# Designing a minibinder against Enterococcus DhaM

The target is DhaM, the phosphoryl donor subunit of dihydroxyacetone kinase from Enterococcus.

Target sequence: MNGILLVSHSKKITDGLKEMIEEMIGTDSKASIYSLGGMEDGRLGTSATKILDGIQECKDFRNIFIFCDIGSAVLSAEVAIEMASEELLKKIMLIDAPLVEGAFTVSVQASVMNSKEDILKDILSYY

Starting minibinder sequence: MTRLERAQADLRDAESQHRNAVKVAARVDREMGHSSEFGRRLLRQAQNLAVLMGFELRRARRRLREAQ

Predicted structure:
Amino acid sequence: MNGILLVSHSKKITDGLKEMIEEMIGTDSKASIYSLGGMEDGRLGTSATKILDGIQECKDFRNIFIFCDIGSAVLSAEVAIEMASEELLKKIMLIDAPLVEGAFTVSVQASVMNSKEDILKDILSYY
Amino acid sequence: MTRLERAQADLRDAESQHRNAVKVAARVDREMGHSSEFGRRLLRQAQNLAVLMGFELRRARRRLREAQ
Repeated sequence: MNGILLVSHSKKITDGLKEMIEEMIGTDSKASIYSLGGMEDGRLGTSATKILDGIQECKDFRNIFIFCDIGSAVLSAEVAIEMASEELLKKIMLIDAPLVEGAFTVSVQASVMNSKEDILKDILSYY
Repeated sequence: MTRLERAQADLRDAESQHRNAVKVAARVDREMGHSSEFGRRLLRQAQNLAVLMGFELRRARRRLREAQ
């Protein structure tokens, strides 16, 4: 299993993106999509704690890929990664790509494949 | 697990992977359109993945025949 973690100031953005990706990759996917935008209560903002909880839900997954829309979302993701256990850090990749394009690109590969190198091959070619 | 049982399990996995890759390519074709550079790249990526999984499926079928 691969975790695809979506981070934005808006929960509505990450909910919509999750829905679009799940429609594309289907139900027999090796990728699980997590909408982690907004605060815990759904207000605009980012929460390192919410992102960390998403990381913890993926503790038994092979890879965890994190995508952010803008700079302050990246900072919250970085804080969450620093709070994660050392064993989880080996699985976490914060992807330097646009949120929408990056999440679609990686999700296609991650829906079928397990190898980090194979999954990230196309993202490295374009971003 | 025996050699035959492993070959059977590998074939089931390869069948599932190939089926999923083909479905993903079809959905990308339908939903991402052909008018944007990103949509065309994603479609090519999904199609290439389906081709790769097709090769893996043929390999798994050959290995099962050899195990029988």

All structures and binding effects described here are computed, and none has been measured.

Trial 1. The computed result for R27->E is much weaker binding than the starting design. The arginine, on binder helix 1, rests against target M24 and hydrogen bonds to the backbone of M24 and I25. Glutamate cannot donate those bonds and would bring negative charge near target E23, which may explain why the variant finds no reliable placement on the target.

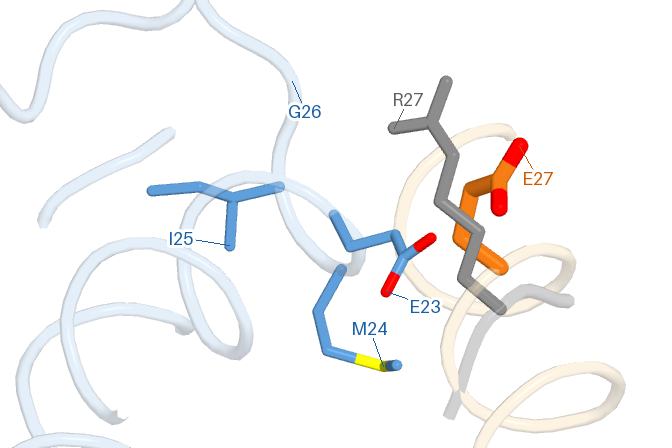
R27->E beside target E23, M24, I25 and G26, with the old side chain gray, the new one orange and target residues blue. Each close-up shows one of several predicted models, with close polar atoms joined by dashes; some don't hold up in repeat predictions, and the text doesn't count them.

Trial 2. With R41->D/L52->A, the binder is predicted to hold the target far more loosely. Both positions are on helix 3, where R41 lies against target Y126 and L52 only grazes target M113. The variant has no dependable bound structure. Trading a long cation for a short anion is the likelier cause, though the two replacements are not separated.

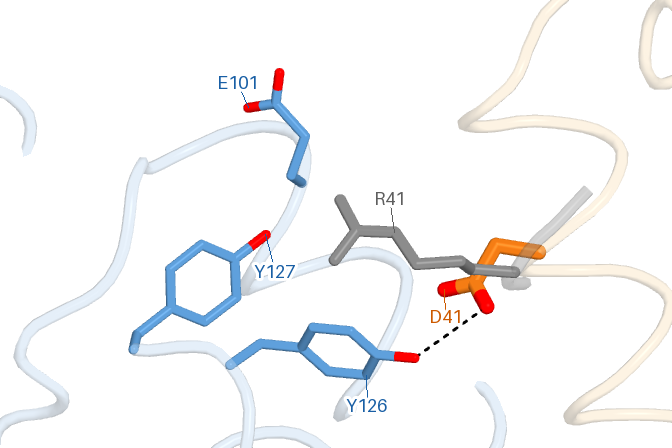
R41->D with target E101, Y126 and Y127.

Trial 3. Applied to the running best, R30->G/Q45->D strongly disfavors modelled binding. Binder loop position 30 makes no lasting contact either way. Q45, on helix 3, hydrogen bonds to the target's T105 backbone and to Q109, and touches V108 and D122. Aspartate trades these for a hydrogen bond to target Y126 and sits close to the like-charged D122. Lost bonds and repulsion probably hurt, and glycine may also loosen the loop.

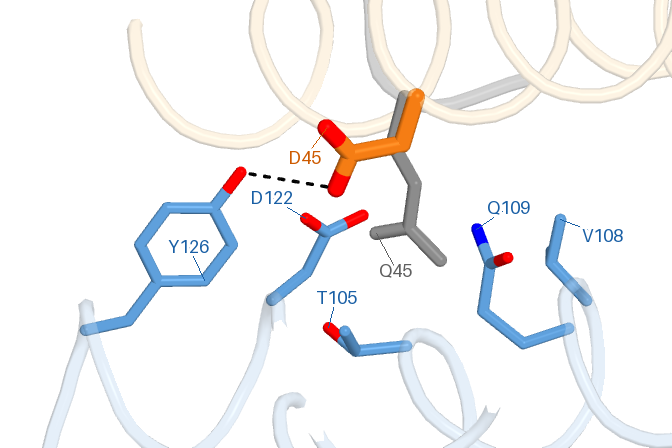
Q45->D among target T105, V108, Q109, D122 and Y126.

Trial 4. The calculation for N20->Q gives tighter binding. On helix 1, the asparagine only brushes target D28. Glutamine, one methylene longer, hydrogen bonds to the backbone of target I25 and leans on V112, so the extra reach appears to put a nearly idle amide to work. This design becomes the running best.

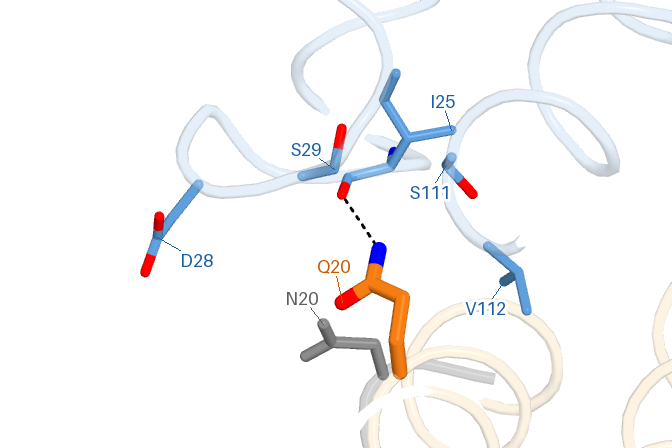
N20->Q with target I25, D28, S29, S111 and V112.

Trial 5. Carrying F38->L/L49->D, the binder is expected to bind more loosely. On helix 3, leucine at 38 keeps target E101 but loses F104. L49 covers target V108, Q109, V112 and M113, whereas aspartate hydrogen bonds to Q109 and touches M113, leaving both valines. Binder Q17 and Q20 gain hydrogen bonds to the target's V112 backbone and S111, respectively, but Q17 and L42 lose packing. The new polar contacts apparently cannot repay the nonpolar ones.

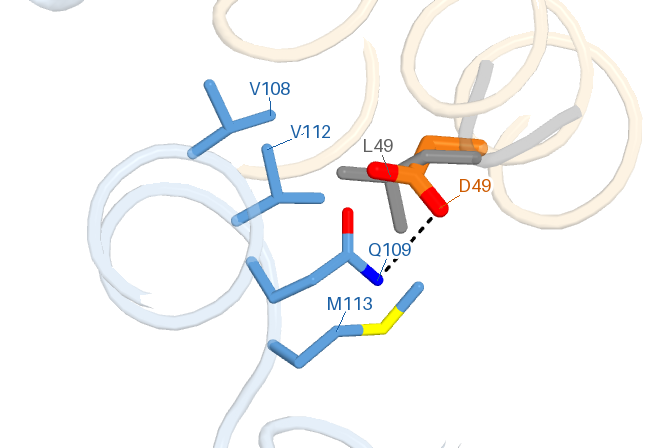
L49->D with target V108, Q109, V112 and M113.

Trial 6. Making F38->L/R41->K in the running best is predicted to disfavor binding heavily. In that design, binder R41 forms a salt bridge with target E101, lies against Y126 and hydrogen bonds to Y127. Lysine engages only Y126, and leucine again misses target F104. Binder L42 also leaves target V108, and Q45 loses its bond to target Q109. Even conservative replacements can be costly, though neither takes sole blame here.

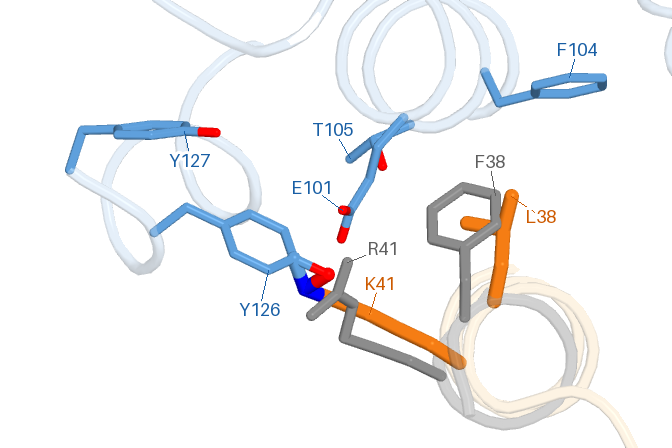
F38->L/R41->K with target E101, F104, T105, Y126 and Y127.

Trial 7. Computed binding for Q20->K/M32->Q is much weaker, and no trustworthy complex emerges. The pair removes the glutamine that links target I25 and V112, along with a helix 2 methionine that rests on target F104. A charge at 20 or a polar amide at 32 could each be a poor match for these nonpolar neighbors.

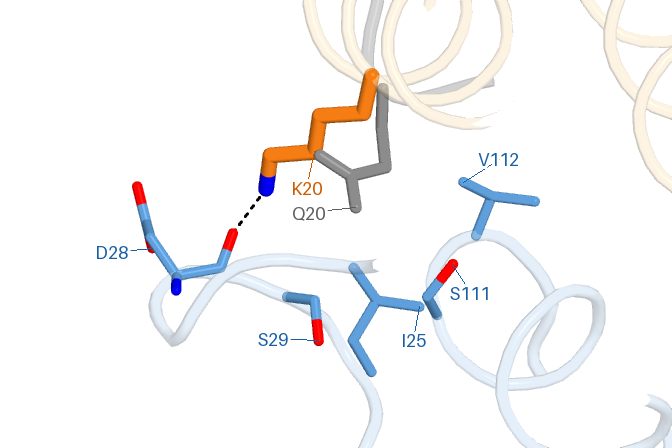
Q20->K with target I25, D28, S29, S111 and V112.

Trial 8. With L49->V, the modelled binder holds the target far more loosely. Of the leucine's target partners, V108, Q109, V112 and M113, valine retains only V112. Binder Q17 also comes off V112, and Q45 loses its bond to Q109. Being hydrophobic is not enough here: the shorter, beta-branched side chain seems unable to span the patch.

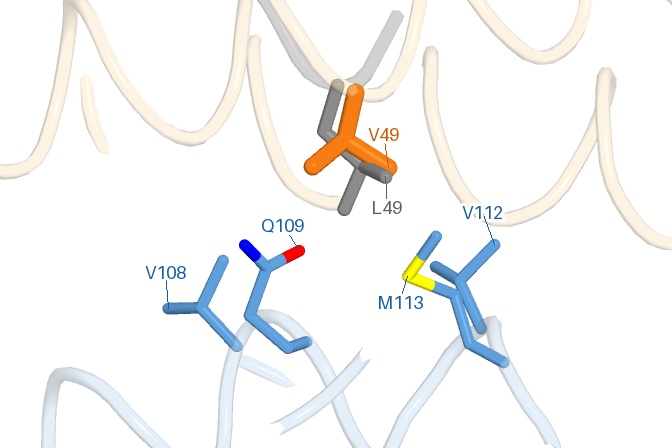
L49->V with target V108, Q109, V112 and M113.

Trial 9. Applied to the running best, L49->M/M53->Y disfavors predicted binding. Methionine keeps all the leucine's partners, and tyrosine, a turn along helix 3, touches target M113 as well as V112. Elsewhere binder Q17 and E31 gain contacts, but V28 leaves target M24, M32 leaves target F104, and Q45 loses its bond to target Q109. Added bulk at this end may tilt the binder and unsettle the rest.

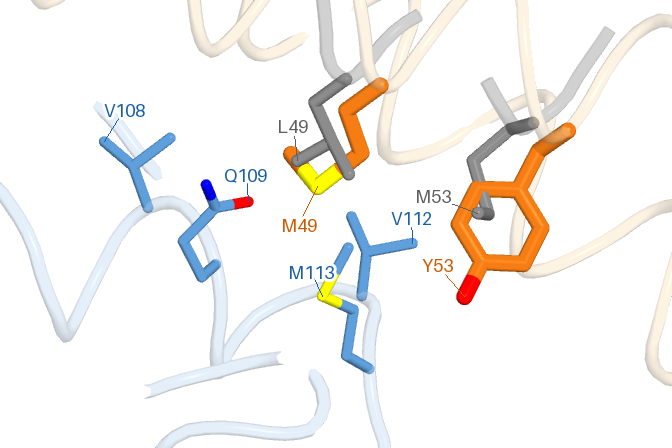
L49->M/M53->Y with target V108, Q109, V112 and M113.

Trial 10. The prediction for M32->F/Q45->N is much weaker binding. Phenylalanine keeps target F104 and adds M24. Asparagine still touches target D122 but makes neither of the glutamine's hydrogen bonds to T105 and Q109, and binder L42 slips off target V108. As with aspartate earlier, the shorter side chain at 45 probably cannot reach its partners, although the new ring may share responsibility.

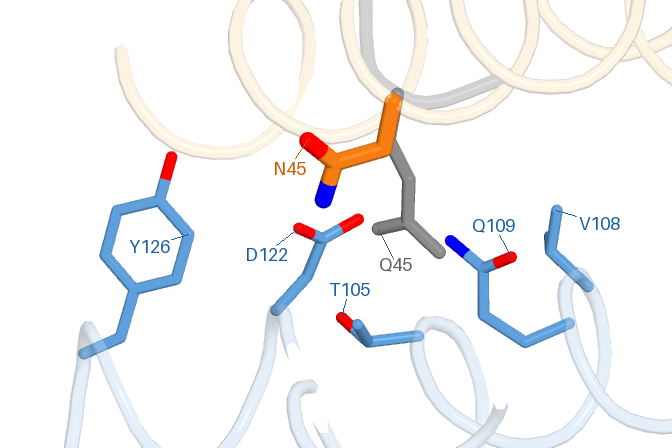
Q45->N with target T105, V108, Q109, D122 and Y126.

Trial 11. Given A46->K/L49->S, the binder is expected to bind far more loosely, and its position on the target becomes uncertain. A46, on helix 3, just skims target V108, so lysine would put a long, charged chain beside a nonpolar surface. Serine removes most of the hydrocarbon with which L49 covers target V108 and V112. Either could be damaging.

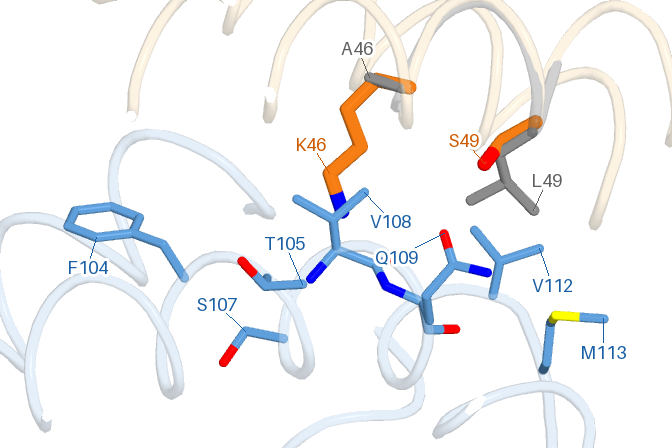
A46->K/L49->S laid onto the earlier design's pose, with target residues including F104, V108, Q109 and V112.

Trial 12. Introduced into the running best, R41->M strongly disfavors computed binding. Methionine gives up the arginine's contacts with target E101, Y126 and Y127 and only grazes T105, while binder Q45 loses its bond to target Q109. This single replacement suggests that a long chain achieves little here without the charged, hydrogen-bonding tip.

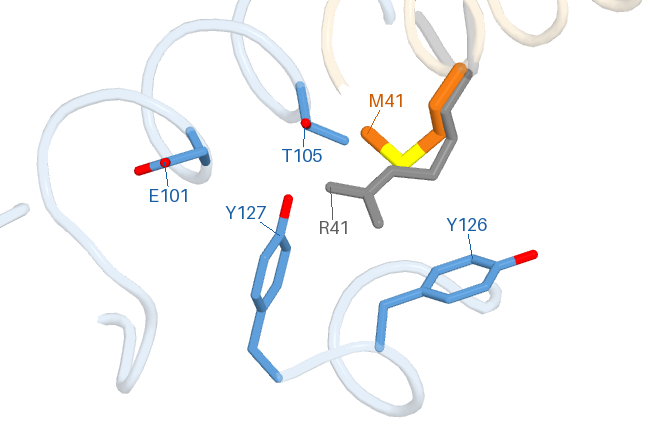
R41->M with target E101, T105, Y126 and Y127.

Trial 13. For F38->W, the calculation gives much weaker binding. Tryptophan meets target E101 and F104 just as phenylalanine does, and the only contact lost is between binder L42 and target V108. The larger ring may prop the helix away, but the contacts do not explain so large a drop.

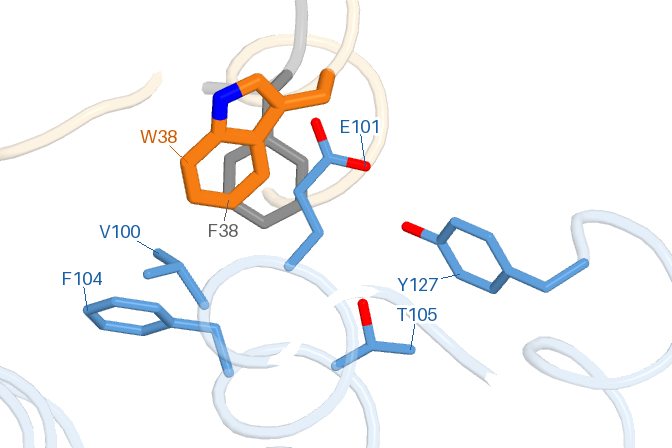
F38->W with target V100, E101, F104, T105 and Y127.

Trial 14. With R41->Y, the predicted hold on the target is far looser. Tyrosine lies against target T105 and Y126 but supplies neither the salt bridge to E101 nor the bond to Y127. Binder E31 gains contact with target M24, while Q45 loses its bonds to target T105 and Q109. Arginine seems to matter both directly and by keeping Q45, a turn away, in position.

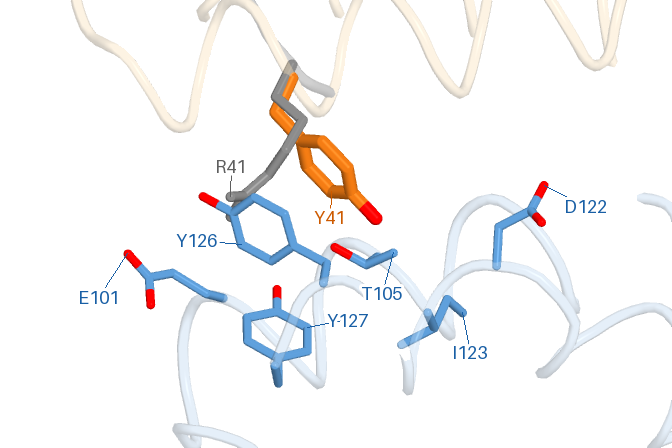
R41->Y with target E101, T105, D122, I123, Y126 and Y127.

Trial 15. Applied to the running best, E31->P/R59->E favors modelled binding. E31, on helix 2, sits near the like-charged target E23, and proline removes that charge without making a stable contact of its own. Position 59, on helix 3, has no lasting target contact in either form. Binder Q20 now touches and hydrogen bonds to target S111, while L49 loses target M113. Relief of repulsion is plausible, though neither replacement is tested alone. Both are carried forward.

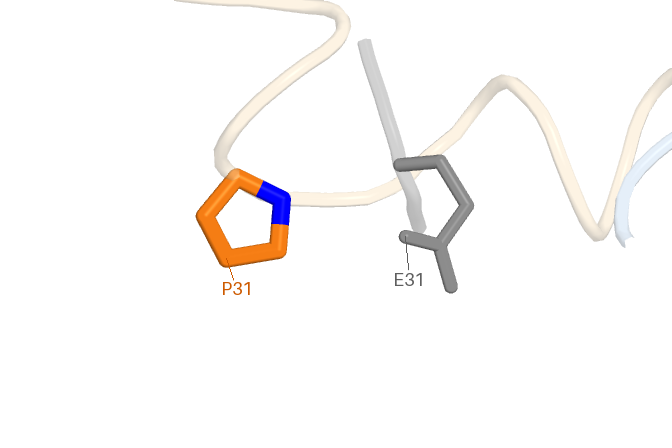
E31->P, with the old binder laid onto the new pose and no target residue close enough to draw.

Trial 16. The computed outcome for R27->M/R41->K is weaker binding. Methionine preserves the contact that R27 makes with target M24 and adds E23. Lysine stays against target Y126 but again misses E101 and Y127. Those losses are the more visible explanation, and suggest that positive charge alone cannot stand in for arginine's broad guanidinium group.

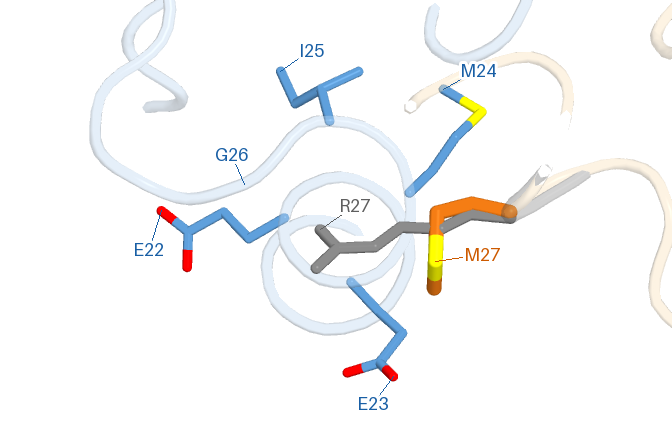
R27->M with target E22, E23, M24, I25 and G26.

Trial 17. Bearing K23->M/L49->F, the binder is predicted to bind far more loosely, with no well-defined complex. Methionine cannot form the salt bridge that K23, on helix 1, makes with target D28. Phenylalanine places a rigid ring where leucine fits against target V108, Q109 and V112. Lost charge pairing, crowding or both could be responsible.

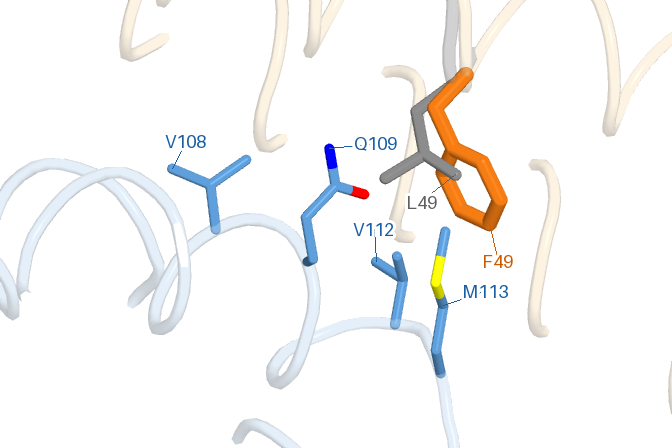
L49->F with target V108, Q109, V112 and M113.

Trial 18. Added to the running best, D13->E/V28->L favors predicted binding. Both lie on helix 1. D13 has no persistent partner, but the longer glutamate forms a salt bridge with target K30 and a hydrogen bond to N114. Leucine keeps the valine's contact with target M24. Binder R27 regains its bond to the M24 backbone, and Q45 shifts from target D122 to I123. Extra reach may help at either position, and both replacements are kept.

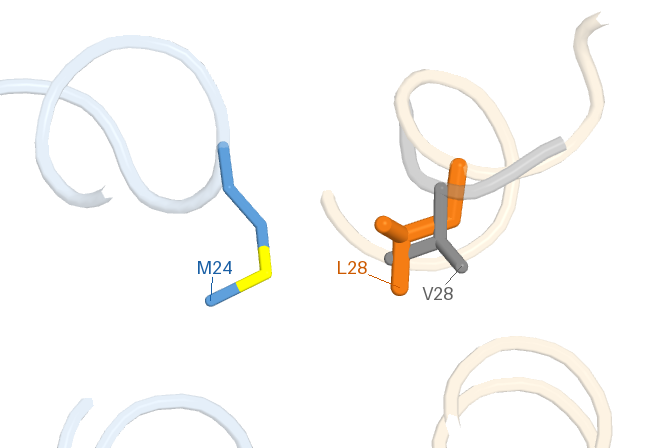
V28->L beside target M24.

The best design overall is that of trial 18. It carries D13->E/N20->Q/V28->L/E31->P/R59->E, has a confidently modelled interface, and is predicted to bind far better than the start.

Final sequence: MTRLERAQADLREAESQHRQAVKVAARLDRPMGHSSEFGRRLLRQAQNLAVLMGFELREARRRLREAQ

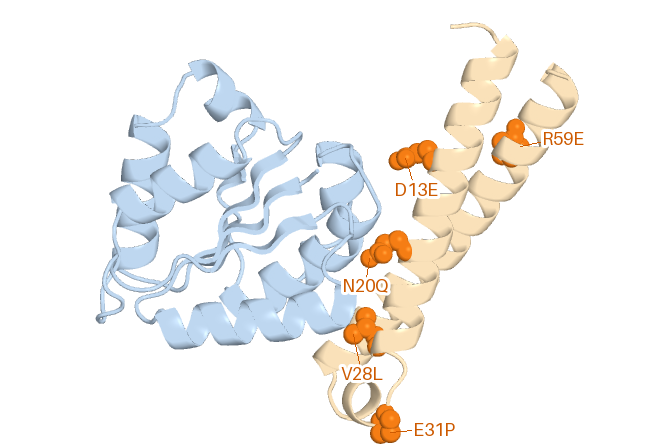
The whole final complex, with the target pale blue, the binder pale orange and side chains that differ from the start as orange spheres.

The predictions favor a binder that lays helices 1 and 3 across the target's nonpolar M24, I25, F104, V108 and V112. Binder V24, L28, F38, L42, L49 and M53 provide the hydrophobic cover, with Q17 also resting on target V112. Shape appears to count: every variant that replaces phenylalanine at 38 or leucine at 49 fares worse, whether the newcomer is larger or smaller.

Around this core, they favor polar side chains long enough to reach their partners. On helix 3, that means arginine at 41 for target E101, Y126 and Y127, and glutamine at 45 for target T105 and Q109. On helix 1, it means glutamine at 20 for target I25 and S111, and arginine at 27 for the target's M24 backbone. Glutamate at 13, facing target K30 and N114, is supported only as part of a pair.

The changes they disfavor are acidic residues at binder positions 27, 41 and 45, a shorter side chain at 45, polar residues at 49 and extra bulk at 38. Negative charge at binder position 31, beside target E23, is probably also best avoided.